# Side-chain swaps in an antibody Fv against NlpD

The target was the murein hydrolase activator NlpD from Betaproteobacteria.

Target sequence: MAWAWPTEGKMTKGYSDSNKGIEISGRMGQPVLAAGDGKVVYSGAGLRGYGKLIIIKHNKTFLSAYAHNSQLLVKEGQTVKKGQKIAEMGNTDADQVKLHFEIRRYGKPVDPMQYLEHKS

Starting Fv, with heavy (HC) and light (LC) chains each numbered sequentially: VH: QVQLVQSGAEVKKPGASVKVSCKASGYTYTNVYMHWVRQAPGQGLEWMGETSPQSGTTTYNEKFKGKATMTRDTSTSTAYMELSSLRSEDTAVYYCTIERDKDDALDYWGQGTLVTVSS VL: DIVMTQTPLSLSVTPGQPASISCRSSQSLQDLLGDNLHEWYLQKPGQSPKLLIYKVDNKSSGVPDRFSGSGSGTDFTLKISRVEAEDVGVYYCFQTFGKTLTFGQGTKLEIK

The predicted pose of the binder on its target:
Amino acid sequence: MAWAWPTEGKMTKGYSDSNKGIEISGRMGQPVLAAGDGKVVYSGAGLRGYGKLIIIKHNKTFLSAYAHNSQLLVKEGQTVKKGQKIAEMGNTDADQVKLHFEIRRYGKPVDPMQYLEHKS
Amino acid sequence: QVQLVQSGAEVKKPGASVKVSCKASGYTYTNVYMHWVRQAPGQGLEWMGETSPQSGTTTYNEKFKGKATMTRDTSTSTAYMELSSLRSEDTAVYYCTIERDKDDALDYWGQGTLVTVSS
Amino acid sequence: DIVMTQTPLSLSVTPGQPASISCRSSQSLQDLLGDNLHEWYLQKPGQSPKLLIYKVDNKSSGVPDRFSGSGSGTDFTLKISRVEAEDVGVYYCFQTFGKTLTFGQGTKLEIK
């Protein structure tokens, strides 16, 4: 599948042994978009450290996670399209306004930079 | 450098109360979970409760509801735990500890506060 | 509450030999992201507990390479490939999946 960037902004933290995804700075309320087609399998605040969180299952291989949102705009069970607005950026369970974005391959974190399309 | 510094040891009589403090030093961080853990003499660790950074709401281990009250003062980066109606069974070391953001791990621990309840 | 059961409760190990500690939870600790919310702590004599391993197999900063964690779902293992004298203490497993967070009973490791 082809992965789109989930939001605009500067990447402030990359994938590493201590960070399971990437972090992108932005403004409170800034649109957060689905990085690909899929089904929302979680929309809530029940995972510690993630704040208001969306998890999308794209296929049997891949999930994506969208953390620290101020507002969740989609519900568990909902089908979404790549580029669809699914949340608004926030700072829930975070020290600043940002998106923490993860890609999981068979449940394991992978470097999103190896999947996301080039920015121009 | 992050440190958690707890108030000193206390000796109390049954029926009294005690308030243990835990001051974060080296940085001010209102976006971390604060936890309290107890260890009775010669026993294992017991989780007592946590305070959410976002809501300020405490989730208590049911065993300690009505016994413990956890509060915080964000302006001084200090957490408090008050134990009421003390009994000899409340004799223990009480630790404060904080949870790292995305890792759900208790990365920094206070030195512990011994509370002794004896007649 | 999720019950965390450690085996053995006590170990006596010759220096340089391996050690293994098992932790079983009464229900799965796997969250929707696929993380198992399981940790290992060491409390050395006279000290506060220290984090060894979080999310099953991630070593905390400064933890020697001889320590490793594994497992998923309900079964988790801490291994020490070659025990050293400084490894003495009580090892606790811990879960953060449930509403009430719970430790195992502890495993005391001693040098034979």

All structures and effects on binding were predicted by computation, and none was measured by experiment.

Design 1. HC Asp104Val + LC Asp31Tyr replaced two aspartates of the starting Fv, the first baseline. The former grazed target Arg48 and Gly49, the latter target Leu47. The variant's predicted affinity sank below the baseline. No reliable pose emerged, so contacts could not explain the decline.

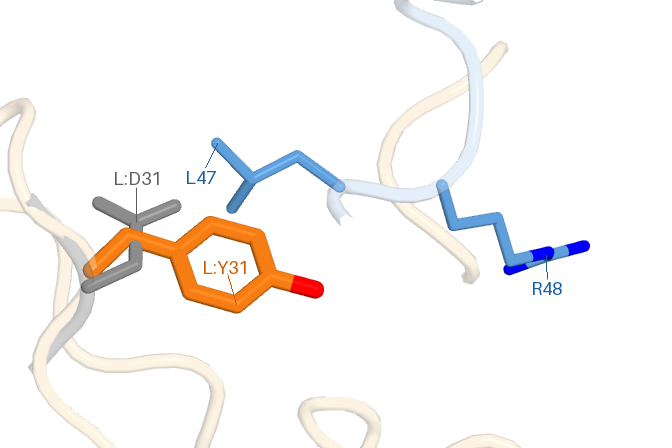
LC Asp31Tyr is shown with the old side chain in gray, the new one in orange, and target Leu47 and Arg48 in blue. Here and below, any dashes link polar atoms that lie close in one sampled model; the text counts only contacts that most of the models share.

Design 2. HC Gln54Asn + HC Asp104Trp altered residues that brushed the target's Asn91–Ala94 loop and its Arg48 and Gly49, respectively. Computed affinity was essentially unchanged, and the baseline stood. HC Asn54 hydrogen-bonded to the backbone of target Asn91 and Ala94, HC Trp104 lay against target Arg48 and Gly49, and LC Leu33 reached target Arg104. However, HC Asn31 released target Ala94, and LC Asp35 lost its salt bridge to target Lys20. Gains and losses may have cancelled.

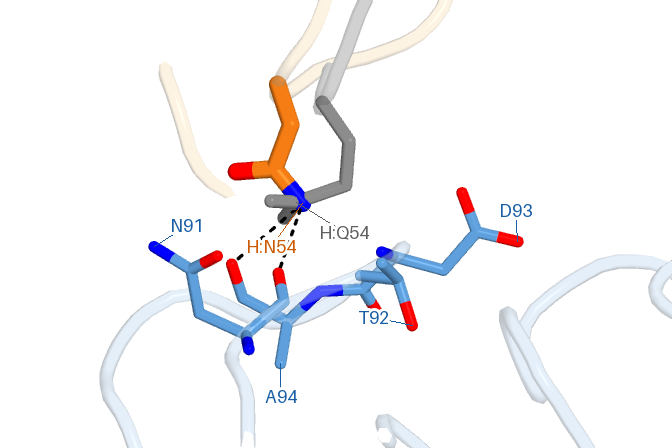
HC Gln54Asn is shown at target Asn91–Ala94, with the old binder laid onto the new pose.

Design 3. HC Asn31Arg + LC Asp35Trp replaced an asparagine hydrogen-bonded to the backbone of target Ala94 and an aspartate paired with target Lys20 and Arg104. The swaps appeared to impair modelled binding, and the Fv could not be placed with confidence. Removing a carboxylate from two positive partners was a plausible cause, although neither swap was tested alone.

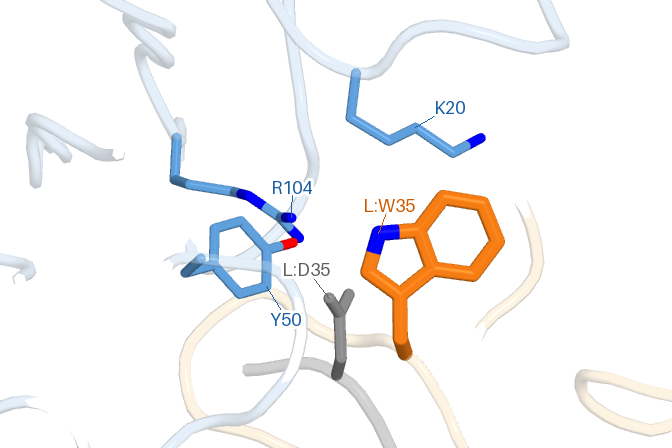
LC Asp35Trp is shown with target Lys20, Tyr50 and Arg104.

Design 4. LC Gly34Asn added a side chain where glycine had only skimmed target Gly107. The predicted outcome was a less stable complex, with no dependable pose. Glycine fits tight spaces and permits unusual backbone angles, and CDR-L1 may have needed either property.

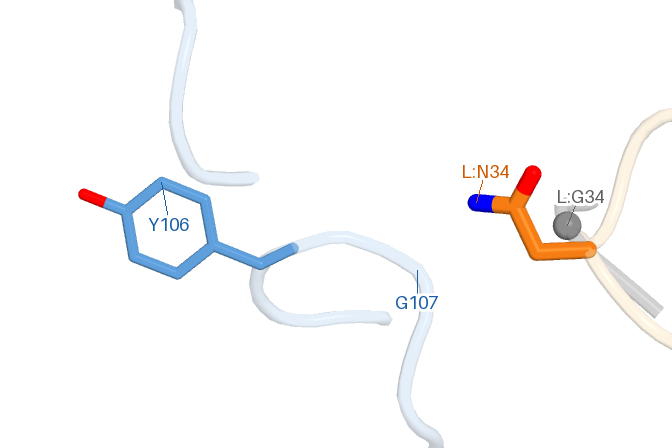
LC Gly34Asn is shown with target Tyr106 and Gly107.

Design 5. HC Gln54Glu + LC Asp35Asn added a negative charge at the edge of the target's Asn91–Ala94 loop and neutralized the partner of target Lys20 and Arg104. In terms of predicted binding, this was a step backward from the baseline. The pose was uncertain. Both swaps nearly preserved shape, which suggested that charge or hydrogen bonding mattered at one or both sites.

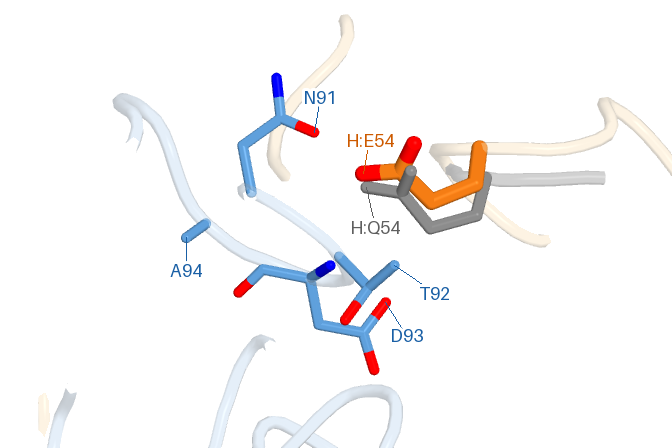
HC Gln54Glu is shown at target Asn91–Ala94, with the variant laid onto the earlier pose.

Design 6. HC Asp101Arg + LC Leu32Lys changed an aspartate with no steady target contact and a leucine resting on target Tyr42. Carrying both, the binder formed a far stronger modelled interaction and became the baseline. LC Lys32 lay against target Tyr42 and Leu47, while HC Arg101 only grazed target Gly49 and Asp93. HC Asn31 lost its hold on target Ala94, and LC Asp35 its bridge to target Lys20. These contacts did not explain so large a gain.

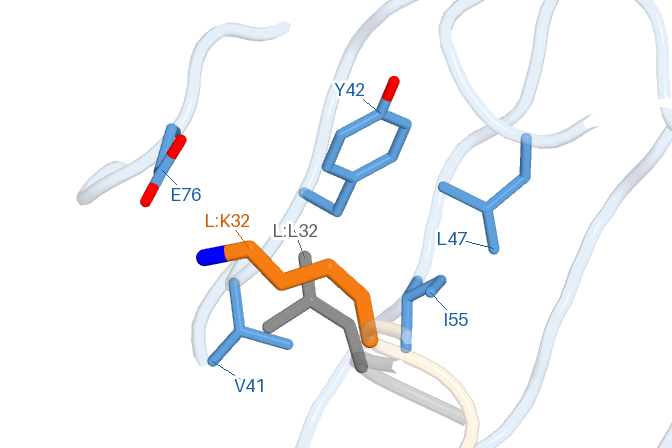
LC Leu32Lys is shown with target Tyr42, Leu47 and Glu76.

Design 7. HC Gln54Arg + HC Arg101Met replaced a glutamine now hydrogen-bonded to the backbone of target Asn91 and Asp93, and the arginine grazing target Gly49 and Asp93. The variant's expected affinity fell below the baseline. HC Arg54 bonded to the backbone of target Ala94 instead, HC Met101 stayed peripheral, and LC Lys55 came close to target Lys20. A poorer grip on the loop and repulsion between the lysines may both have contributed.

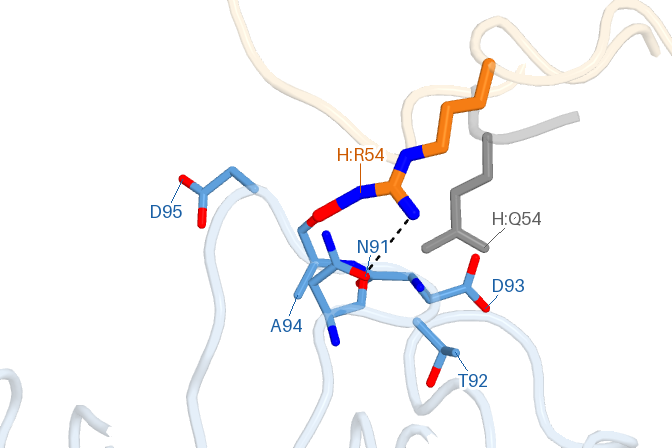
HC Gln54Arg is shown at target Asn91–Asp95.

Design 8. LC Asp31Asn + LC Leu33Met changed two residues lying against target Leu47, of which the leucine also met target Tyr50 and Ile55. Predicted affinity improved, and both swaps entered the baseline. LC Asn31 kept its contact, while LC Met33 touched target Leu47, Ile55, Ala65, Glu102 and Arg104. Elsewhere, HC Arg101 gained a salt bridge and a backbone hydrogen bond to target Asp93, and LC Lys32 paired with target Glu76. The benefit may therefore have been partly indirect, and could not be assigned to either swap.

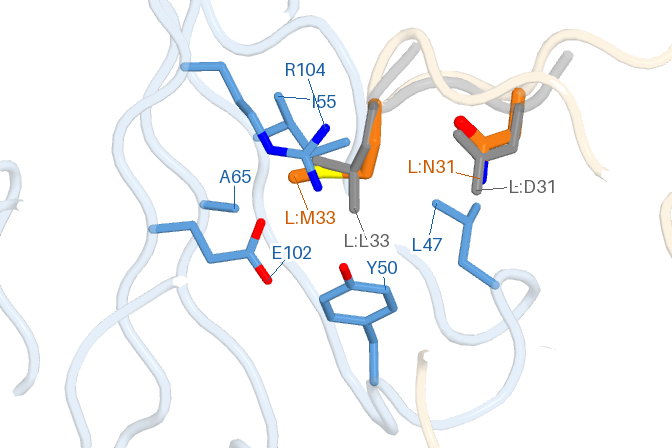
LC Asp31Asn + LC Leu33Met are shown with target Leu47, Tyr50, Ile55 and Arg104.

Design 9. HC His35Asp + LC Met33Asn replaced a histidine in slight contact with target Arg48 and the methionine lying across the target patch around Leu47 and Ile55. The pair appeared to impair computed binding severely, leaving no trustworthy pose. A short polar amide probably suited that largely hydrophobic patch poorly, but the new aspartate could also have been responsible.

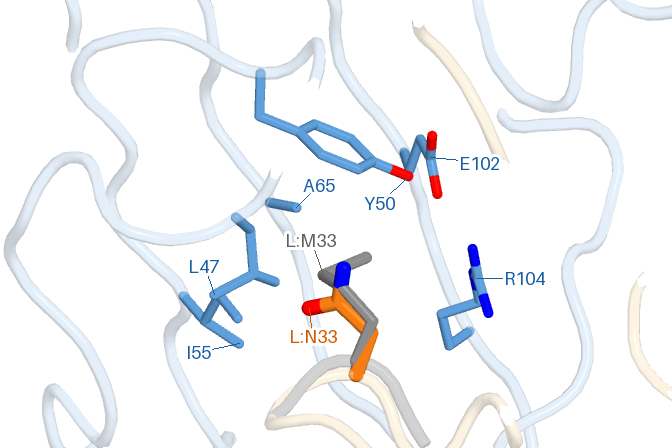
LC Met33Asn is shown with target Leu47, Ile55 and Ala65, with the variant laid onto the earlier pose.

Design 10. LC Lys32Trp replaced the lysine that rested on target Tyr42 and paired with target Glu76. The predicted outcome was a greatly destabilized complex of uncertain geometry. Tryptophan could not form the salt bridge, and since uncharged leucine had earlier been accommodated here, the ring's bulk probably added to the cost.

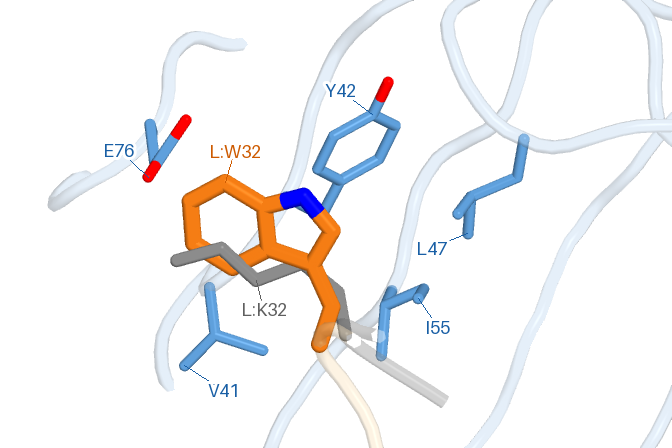
LC Lys32Trp is shown with target Val41, Tyr42 and Glu76.

Design 11. HC Lys102Tyr + LC Met33Glu changed a lysine that lay along target Gly49, Tyr50 and His100 and hydrogen-bonded to target His68 and the Gly49 backbone, together with the methionine on the hydrophobic patch. For modelled binding, this was a long step backward. No credible pose was found. Losing the lysine's bonds or placing a carboxylate near target Ile55 and Glu102 could each have been costly.

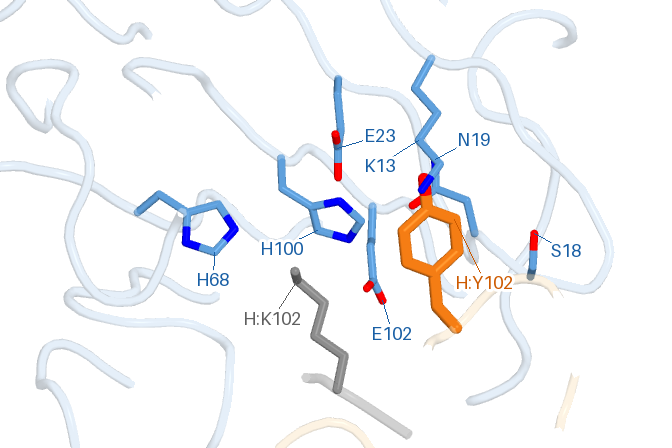
HC Lys102Tyr is shown with target Glu23, His68 and His100, with the variant laid onto the earlier pose.

Design 12. HC Tyr33Glu + LC Asp35Thr replaced a hydrogen-bond partner of target Asp93 and the salt-bridge partner of target Arg104. With these swaps, the binder's predicted interaction was far weaker than the baseline's, and its placement was unresolved. The glutamate may have repelled target Asp93, while threonine offered target Arg104 no countercharge. The two effects could not be separated.

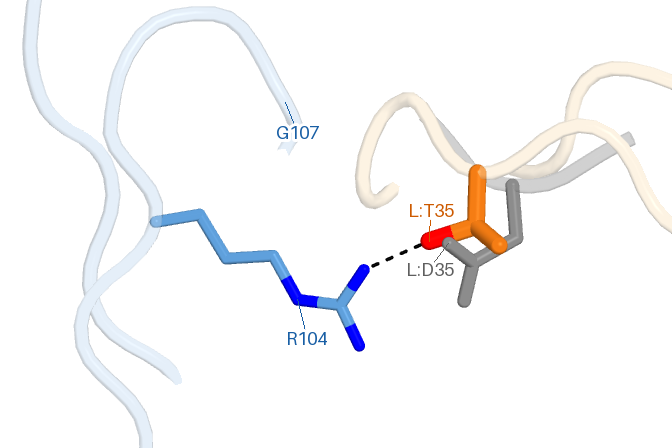
LC Asp35Thr is shown with target Arg104 and Gly107.

Design 13. HC Glu50Tyr replaced a glutamate salt-bridged to target Arg48. The variant's predicted affinity rose above the baseline, and the swap was kept. HC Tyr50 lay against the same arginine. Aromatic rings pack well with arginine, and with HC Glu99 available to balance the charge, this surface was probably worth more than another carboxylate.

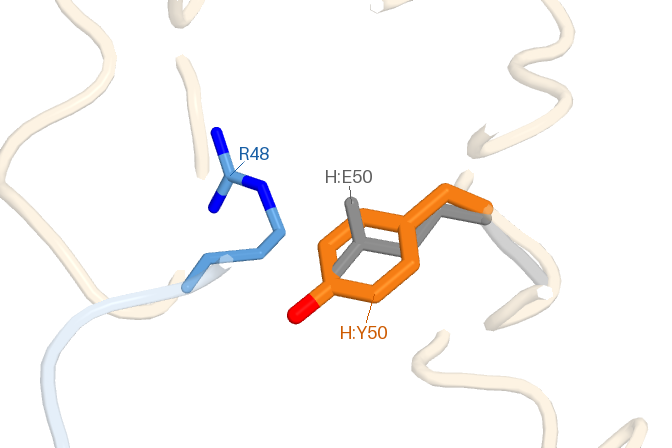
HC Glu50Tyr is shown with target Arg48.

Design 14. LC Met33Leu restored the original residue where methionine now touched target Ile55, Ala65, Glu102 and Arg104, with a backbone hydrogen bond to the last. Computed affinity improved, and this became the baseline. LC Leu33 contacted target Leu47, Tyr50, Ile55 and Arg104. Its branched, less flexible side chain probably fitted the patch better. This cast doubt on methionine as the source of the gain in design 8, although the background differed.

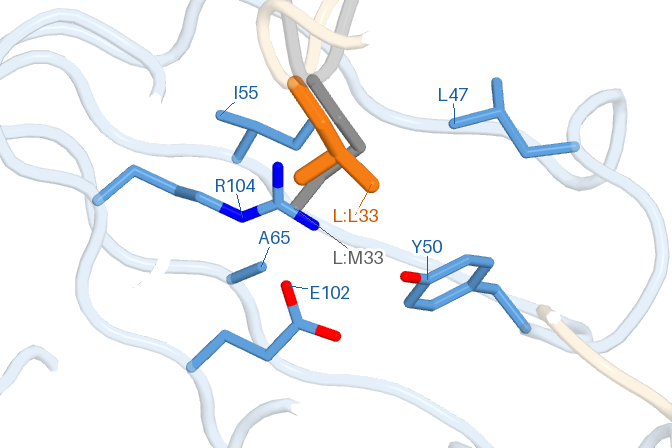
LC Met33Leu is shown with target Leu47, Tyr50, Ile55 and Arg104.

Design 15. HC Tyr50Glu + LC Asp35Gly removed the ring lying against target Arg48 and the carboxylate paired with target Arg104. The combination appeared to impair predicted binding greatly, and gave no reliable pose. It undid the gain of design 13, but earlier baselines had tolerated HC Glu50, so losing the LC aspartate may have added to the damage.

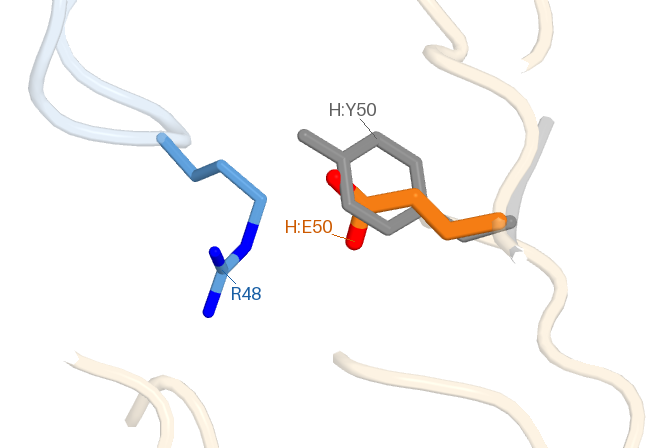
HC Tyr50Glu is shown with target Arg48, with the variant laid onto the earlier pose.

Design 16. HC Gln54Leu replaced a glutamine that touched target Thr92 and hydrogen-bonded to the backbone of target Asn91, Asp93 and Ala94. The computed outcome was a less stable complex. HC Leu54 rested on target Asp93 and Ala94, but HC Arg101 lost its salt bridge to target Asp93, and LC Thr96 its backbone hydrogen bond to target Arg48. Nonpolar contact apparently could not replace the amide's bonds to this loop.

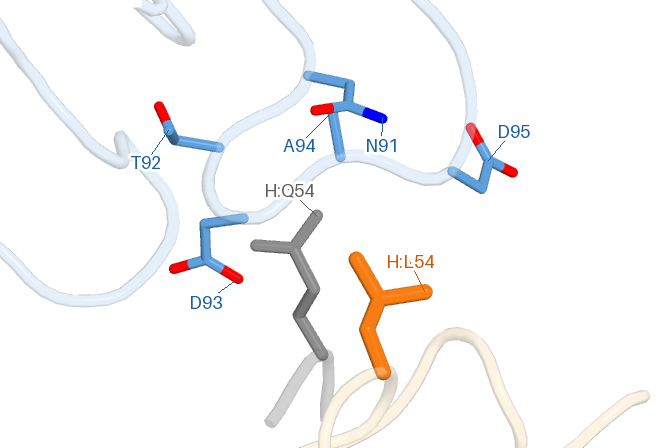
HC Gln54Leu is shown at target Asn91–Asp95.

The best Fv overall was design 14, which differed from the start by HC Glu50Tyr + HC Asp101Arg + LC Asp31Asn + LC Leu32Lys. It was predicted to bind far better than the starting Fv, through a confidently modelled interface.

Final sequence: VH: QVQLVQSGAEVKKPGASVKVSCKASGYTYTNVYMHWVRQAPGQGLEWMGYTSPQSGTTTYNEKFKGKATMTRDTSTSTAYMELSSLRSEDTAVYYCTIERRKDDALDYWGQGTLVTVSS VL: DIVMTQTPLSLSVTPGQPASISCRSSQSLQNKLGDNLHEWYLQKPGQSPKLLIYKVDNKSSGVPDRFSGSGSGTDFTLKISRVEAEDVGVYYCFQTFGKTLTFGQGTKLEIK

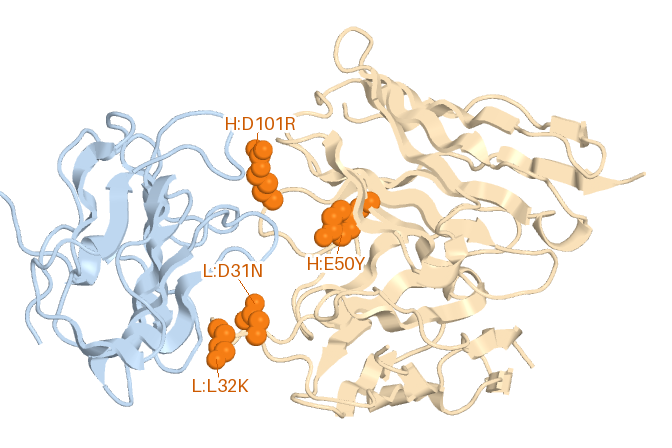
The whole final complex is shown with the target in pale blue, the binder in pale orange, and the side chains that differ from the start as orange spheres.

The predictions favored a binder that surrounded target Arg48 with both rings and carboxylates: HC Tyr33 and HC Tyr50 for packing, HC Glu99 and HC Asp104 for charge. At the target's Asn91–Ala94 loop they favored polar partners, with an amide at HC 54 bonding to the backbone and HC Tyr33 and HC Arg101 engaging target Asp93. HC Lys102 supplied a long hydrogen-bond donor for target Gly49 and His68.

On the light chain, they favored leucine at LC 33 for the hydrophobic patch, a slender cation at LC 32 for target Tyr42 and Glu76, glycine at LC 34, and aspartate at LC 35 for target Arg104. They disfavored tryptophan at LC 32, asparagine at LC 34 and leucine at HC 54. They also argued against polar residues at LC 33 and against removing LC Asp35, although that evidence came only from paired swaps.